Mutating a minibinder against an alpha/beta fold hydrolase

The starting design is a 68-residue minibinder that lies along an exposed strand of its target, an alpha/beta fold hydrolase from Gammaproteobacteria.

Target sequence: MAQELLARQREGSAKQRIASVCLLNGGLFPETHKPVLIQKLLLSPLGPLVSKLITKRKFADNLRRIFGPNTPPTPEVVDSLWQLLNHNNGLAVMHKLIDYMPQRQQHRERWVEAIIESNVPVKLINGSKDPISGQHMAQRYRQLISNASNANDVTELTQLGHYPQLEDAEAVTTAYLQFRDSLNQS

Starting binder sequence: SEEELLKKLFSKESFPGEIVDFEGEEDNRPWVMTSFNGGAGYVIVFRNKSYEFSDEDDAIEFLDSLPN

The predicted pose of the binder on its target:
């Protein structure tokens, strides 16, 4: 959503003027995205079948692989995310999460250019241990961002994984509030 | 307050993946947040009320309807 809003503002179609953006471990650049095998299977023609075979245990195991080694998902977090996926249309929710990856490929140039060339203050908070969009994505972010202030406005949480806001909410909140304070001083 | 709102959003039960802040007067400044690092759930906070969406286009349409 953030990249779409930035793209609309750059194109002159936005009604609301963006003051700042904060991004977490999203797959900002399709070329740095490293999908796991289960994601590839869910996007295939076998996706509906694979979705029916996913158990809570397999879900929890896959979730652990993308969390940081010292911040595994608690049973409470596993239960909450599992219930979210199964509540009304868990198959549709799961496909929607994974279909977001093909949408990033389809909109690659428009969304990538919108964030690279933005004059809006942008902060990246990145869990470095994320196998999907961790340190390798943060390195690419620093290389691609044209605005030097934005390129340097990266907080790397070196022990966290794909969901830093779940793994260490206090560290994420601190990093975000520091970002907001820096904007008020400029 | 902004700090109170952020503490609520970063609670154990709330996990925004993206946060977008807007320019404008304090009473007319929305906040946009997404779940799952930008791929699924959308929350717009405006004048201390939360509005939830499951579709990005619906969320953007609502955002564009707000006073500036």
């Amino acid at each position: 959503m953030a990249q779409e809003l930035l793209a609309r503002q750059r194109e002159g179609s936005a009604k609301q003027r963006i003051a700042s953006v904060c991004l977490l471990n999203g797959g900002l650049f399709p070329e740095t995205h490293k999908p796991v095998l289960i994601q590839k299977l869910l996007l295939s023609p076998l996706g509906p079948l694979v979705s029916k075979l996913i158990t809570k245990r397999k879900f929890a195991d896959n979730l652990r692989r993308i969390f940081g080694p010292n911040t595994p998902p608690t049973p409470e977090v596993v239960d909450s995310l599992w219930q979210l996926l199964n509540h009304n249309n868990g198959l549709a929710v799961m496909h929607k999460l994974i279909d977001y990856m093909p949408q990033r490929q389809q909109h690659r140039e428009r969304w990538v250019e919108a964030i690279i060339e933005s004059n809006v203050p942008v902060k990246l908070i990145n869990g470095s241990k994320d196998p999907i969009s961790g340190q390798h994505m943060a390195q690419r972010y620093r290389q691609l961002i044209s605005n030097a202030s934005n390129a340097n406005d990266v907080t790397e949480l070196t022990q966290l994984g794909h969901y830093p806001q779940l793994e260490d909410a206090e560290a994420v909140t601190t990093a975000y509030l520091q970002f907001r304070d820096s904007l008020n001083q400029s | 307050s902004e700090e109170e709102l952020l503490k609520k959003l970063f609670s154990k039960e709330s996990f925004p993946g993206e946060i977008v802040d807007f320019e404008g007067e304090e009473d007319n400044r929305p906040w946009v947040m997404t779940s799952f690092n930008g791929g699924a759930g959308y929350v717009i906070v405006f004048r201390n009320k939360s509005y939830e969406f499951s579709d990005e286009d619906d969320a953007i349409e609502f955002l564009d309807s707000l006073p500036n």

Binder residues 17 to 23 pair backbone to backbone with the target between its R17 and L24. The binder's first helix rests on target T173, Y176 and L177, and its second on target M1, L5 and R8. Below, residues belong to the binder unless labelled as the target's. All structures and binding effects here are computed, not observed.

1. Q: What would you expect from F15L, F22Y, A40M and D64Y?

A: Expect roughly unchanged binding. On the first strand, Y22 keeps an aromatic ring against target Q16 and I18 and adds target R17. Y64 reaches target R8 and A14 but loses a backbone hydrogen bond, while L15 and M40 trade partners. Gains and losses may cancel, and the starting design remains the running best.

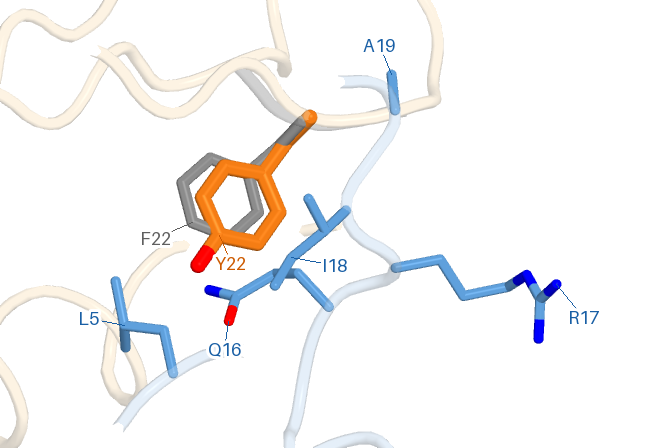
F22Y beside target Q16, R17 and I18, with the old side chain gray, the new one orange and target residues blue. Dashes in these pictures mark polar contacts in a single prediction; only those that persist from model to model count as bonds in the text.

2. Q: Are F15L and D21T a gain-of-affinity pair?

A: No, predicted affinity is about the same. T21 preserves the strand pairing and replaces a salt bridge to target R180 with hydrogen bonds to target S20 and R180, perhaps an even trade. L15 retains its loop's hydrophobic contacts. Neither mutation is kept.

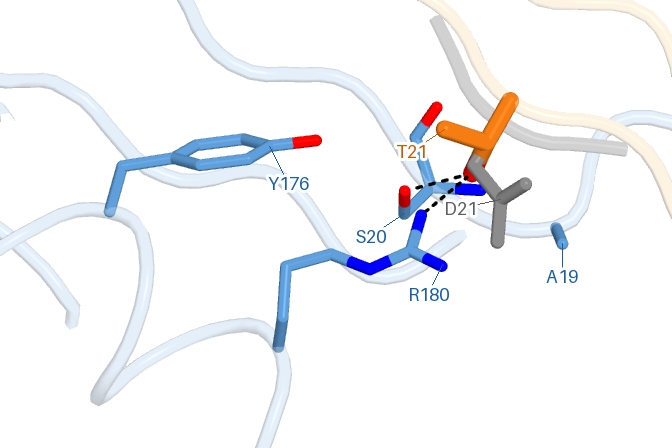
D21T with target A19, S20, Y176 and R180.

3. Q: Do E18Q and N68R reduce the binder's affinity?

A: No, predicted affinity increases. On the first strand, neutral Q18 still hydrogen-bonds to the backbone of target A2, though no longer to target M1. At the binder's tail, R68 keeps a bond to the backbone of target K15 and also lies against that residue. Either change could be responsible, and both enter the running best.

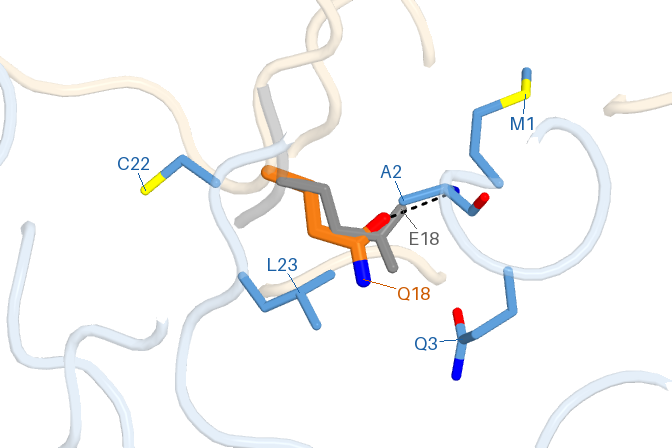
E18Q with target M1, A2, Q3 and L23.

4. Q: What would you expect if E13P and I19L were applied?

A: Expect weaker binding, likely. Loop residue P13 gains contact with target S80, L81 and L166, and L19 keeps isoleucine's partners. However, the binder shifts, and N37 leaves target N25. That rearrangement may outweigh the new packing, and the mutant is dropped.

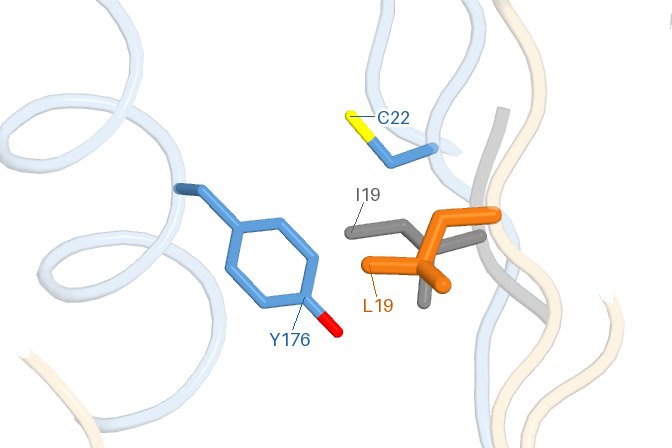
I19L with target C22 and Y176.

5. Q: Do L5F, P16D, D21M and G39D bring a gain in affinity?

A: Yes, modelled affinity improves. M21 keeps the strand pairing and lays its flexible, nonpolar side chain against target R180 in place of the salt bridge. D16 loses a backbone bond to target Q165, F5 has no lasting target contact, and D39 only grazes target L97. No single mutation can be credited, and all four join the running best.

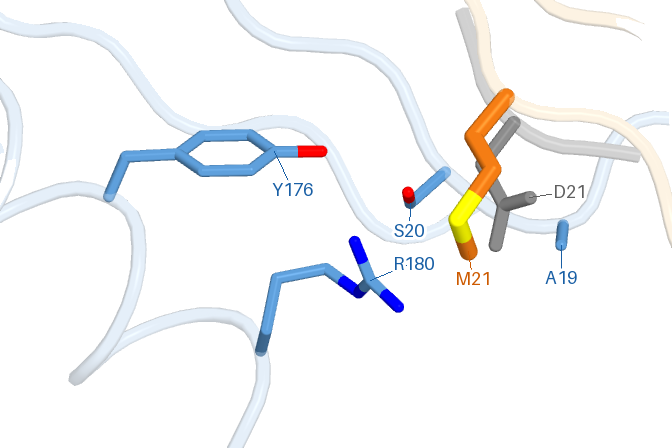
D21M with target A19, S20, Y176 and R180.

6. Q: Do F10I and I19V reduce affinity?

A: Yes, predicted affinity falls sharply. From the first helix, F10 spans target Q165, V172, T173 and Y176, whereas I10 reaches only target A169. V19 keeps its backbone bond to target C22, so losing the broad ring is the likelier cause. The running best stands.

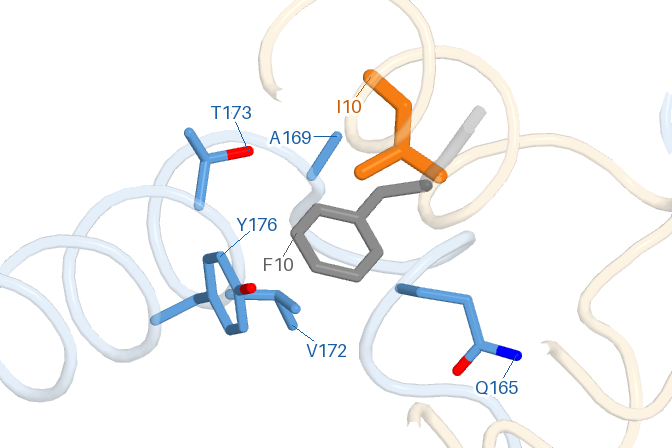
F10I with target Q165, A169, V172, T173 and Y176.

7. Q: What would you expect from E13Q, F22H, D39V and L66S?

A: Expect much weaker binding. Q13 gives up the packing against target S80, L81 and L166, and the smaller, more polar H22 loses target L5 and R17. S66 keeps its backbone bond. New contacts from V39 to target L85, G90 and L97 apparently cannot compensate, so nothing is kept.

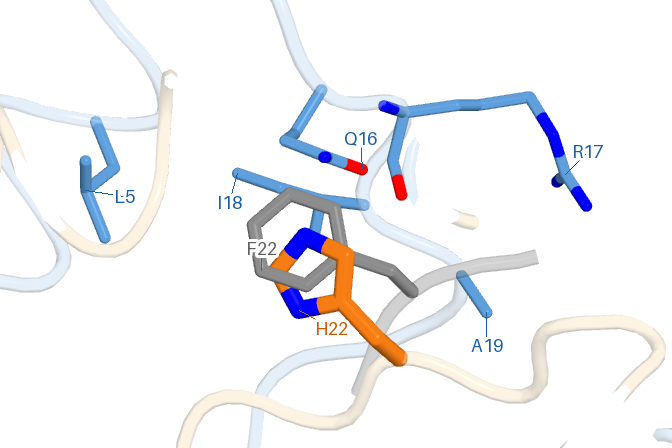
F22H with target L5, Q16, R17 and I18.

8. Q: Are E13P and G38S a gain-of-affinity pair?

A: No, they greatly reduce computed affinity. P13 holds target S80 and L81 but loses target L166. S38 meets target H87 but lacks glycine's backbone bond to target L84, possibly because that loop needs a shape glycine adopts more easily. The mutant is set aside.

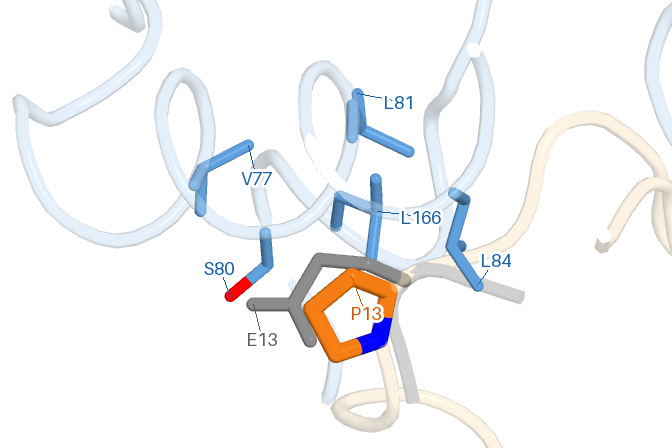
E13P with target S80, L81 and L166.

9. Q: Do Q18I, F36E, I60Y and P67D reduce affinity?

A: Yes, modelled affinity drops steeply. On the second strand, E36 puts a charge where a ring touched target L85, and I18 cannot make glutamine's hydrogen bond to target A2. These losses may outweigh Y60's added contacts with target M1 and E4, while D67 makes no lasting contact. None is carried forward.

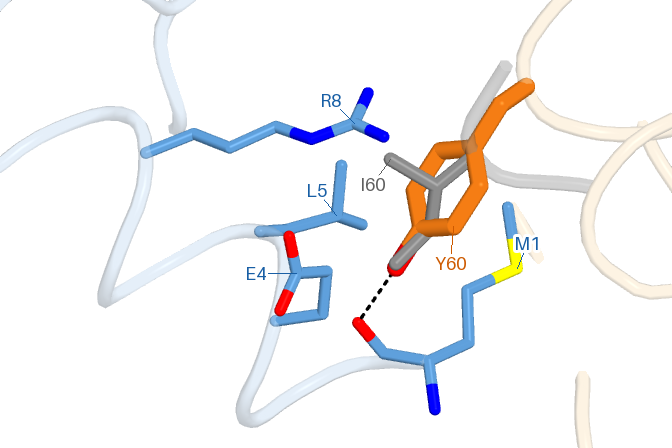
I60Y with target M1, E4, L5 and R8.

10. Q: What would you expect if F15N and D64W were applied?

A: Expect weaker binding, probably. On the second helix, W64 extends beyond target K15 to target L5, A14 and Q16. N15 exchanges ring packing on target Q165 for a backbone bond, and nearby F10, E13 and S14 each lose contacts. A loosened loop may be the cost, and the running best stays.

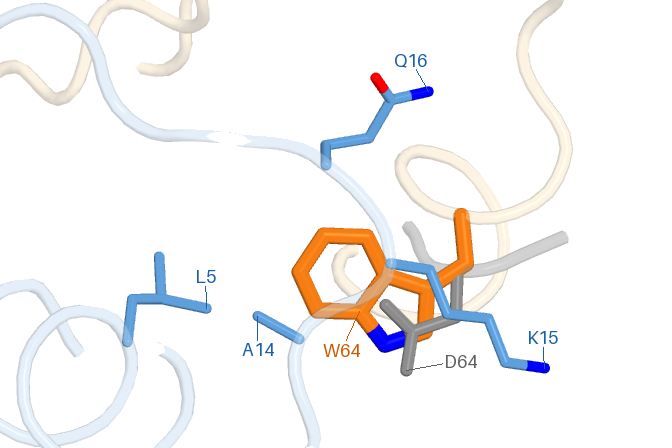
D64W with target L5, A14, K15 and Q16.

11. Q: Do V20Y and F22M bring a gain in affinity?

A: No, predicted affinity is far lower. Y20 keeps valine's partners and adds target M1 and a hydrogen bond to target A2, while M22 loses target R17. These contacts hardly explain so large a fall, though tyrosine may crowd the paired strands. Both mutations are dropped.

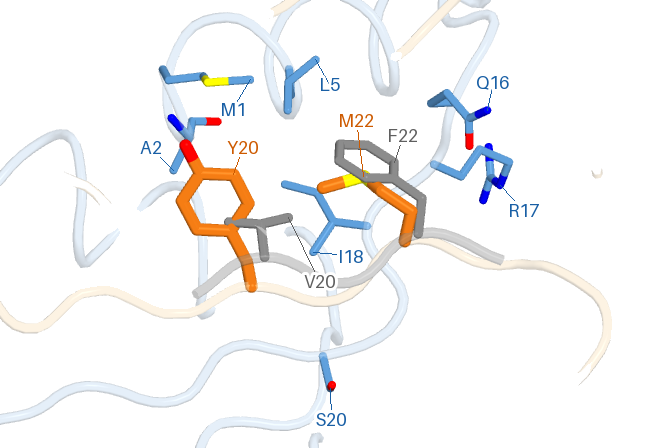
V20Y and F22M with target M1, A2, L5, R17 and I18.

12. Q: Do I19M, E23A, N37G and D64A reduce affinity?

A: Yes, computed affinity decreases greatly. The mutant cannot be placed reliably, so its contacts are unknown. It lacks the side chains behind E23's salt bridge to target R17, N37's hydrogen bond to target H87 and D64's packing against target K15, any of which could matter. The running best is unchanged.

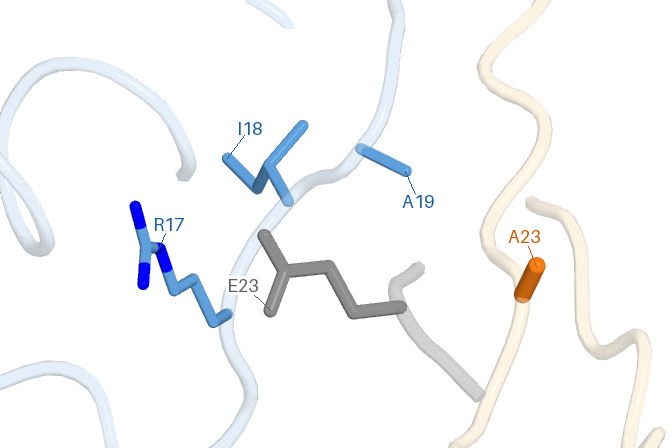
E23A, overlaid on the running best's pose, with target R17, I18 and A19.

13. Q: What would you expect from F10S and N37H?

A: Expect much weaker binding. Small, polar S10 cannot cover the patch around target V172 and Y176, and H37 loses asparagine's hold on target L84 and H87. Two separate anchors seem to weaken at once, and neither mutation is kept.

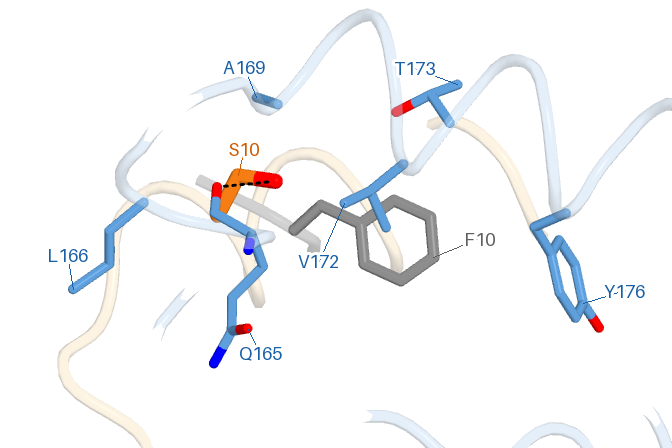
F10S with target Q165, V172, T173 and Y176.

14. Q: Are K12E and F15D a gain-of-affinity pair?

A: No, they sharply reduce predicted affinity. K12 only brushes target L166, and E12 has no stable partner. D15 replaces ring packing with a backbone bond to target Q165, while E13 loses target S80, L81 and L166. Repulsion among E12, E13, D15 and D16 may distort the loop. The mutant is discarded.

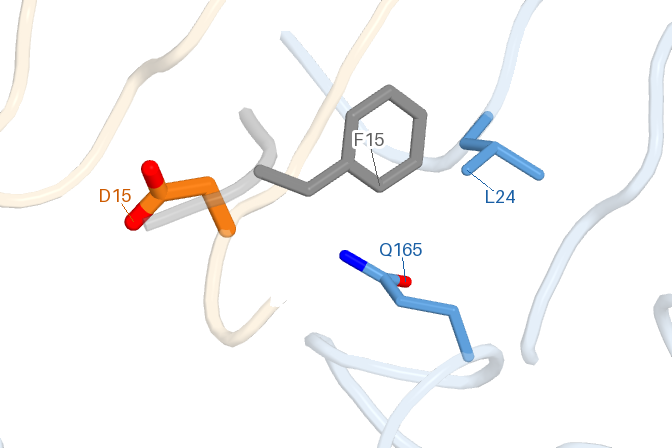
F15D with target L24 and Q165.

15. Q: Do E13P and I19L reduce the affinity of the present running best?

A: No, modelled affinity increases. L19 keeps its backbone bond and regains the contact with target Y176 that was lost in mutant 5. P13 rests on target S80 alone, and Q18 gains hydrogen bonds to target Q3 and G27. The same pair fares worse in mutant 4, so its effect appears to depend on the mutations adopted since. Both enter the running best.

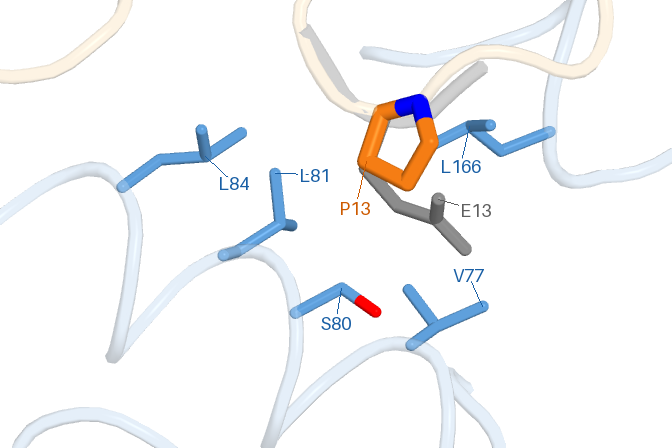
E13P with target S80, L81, L84 and L166.

16. Q: What would you expect if E3D and A59P were applied?

A: Expect far weaker binding. The shorter D3 scarcely reaches target L177, which E3 lies against. P59 touches target M1, but V32 and E56 lose contacts with that residue. Proline lacks a backbone NH and may disturb the second helix. The running best stands.

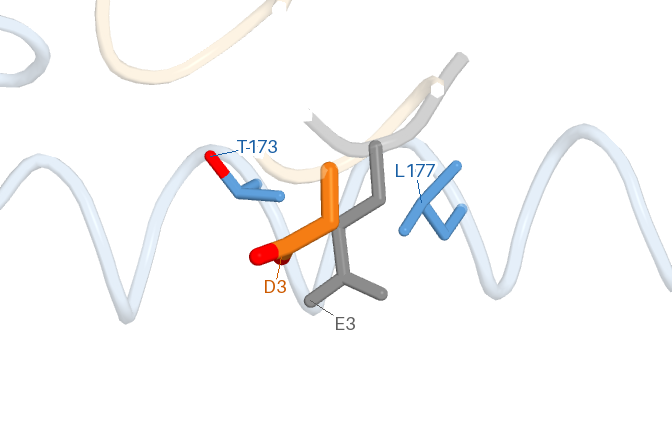
E3D with target T173 and L177.

17. Q: Do L66T and R68E bring a gain in affinity?

A: No, predicted affinity falls a long way. T66 adds a hydrogen bond to target Q16, but E68 loses the bond to the backbone of target K15. Farther off, Q18, N37 and G38 lose contacts too, suggesting that the tail affects how the whole binder sits. Neither mutation is kept.

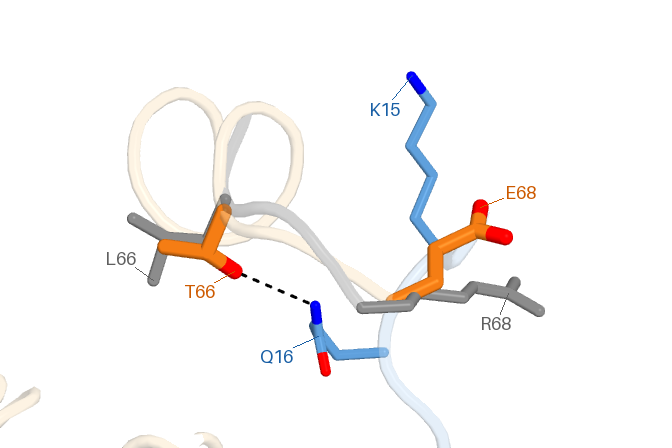
L66T and R68E with target K15 and Q16.

The overall best is mutant 15, which carries L5F, E13P, P16D, E18Q, I19L, D21M, G39D and N68R. Its interface is confidently modelled, and it is predicted to bind far better than the starting design.

Final binder sequence: SEEEFLKKLFSKPSFDGQLVMFEGEEDNRPWVMTSFNGDAGYVIVFRNKSYEFSDEDDAIEFLDSLPR

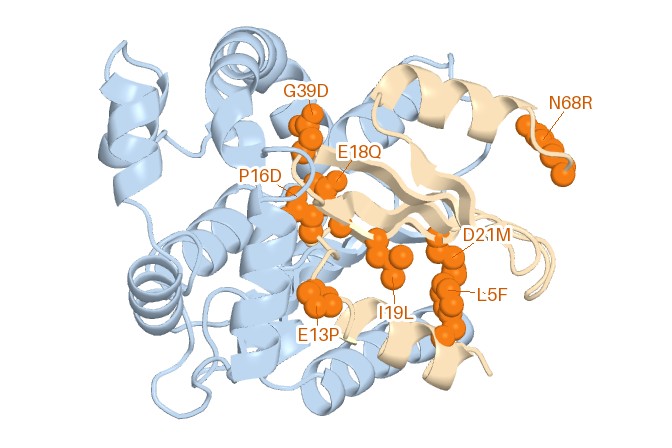
The final complex, with the target pale blue, the binder pale orange and side chains that differ from the start as orange spheres.

Against this target, the predictions favor a binder built around strand pairing from residues 17 to 23. That stretch does best with hydrogen-bonding Q18, L19 against target Y176, compact V20, nonpolar M21 along target R180, aromatic F22, and acidic E23 opposite target R17. Around it, they favor rings at 10 and 15, hydrophobic F36, N37 and G38 beside target L84, and R68 bonding to the backbone of target K15.

They disfavor shrinking F10, enlarging V20, adding further acidic residues at 12, 15, 36 or 68, and placing proline in the second helix. Because the mutations come in groups, each preference is an inference. Broadly, the predictions reward preserving these anchors over adding contacts with bulkier side chains.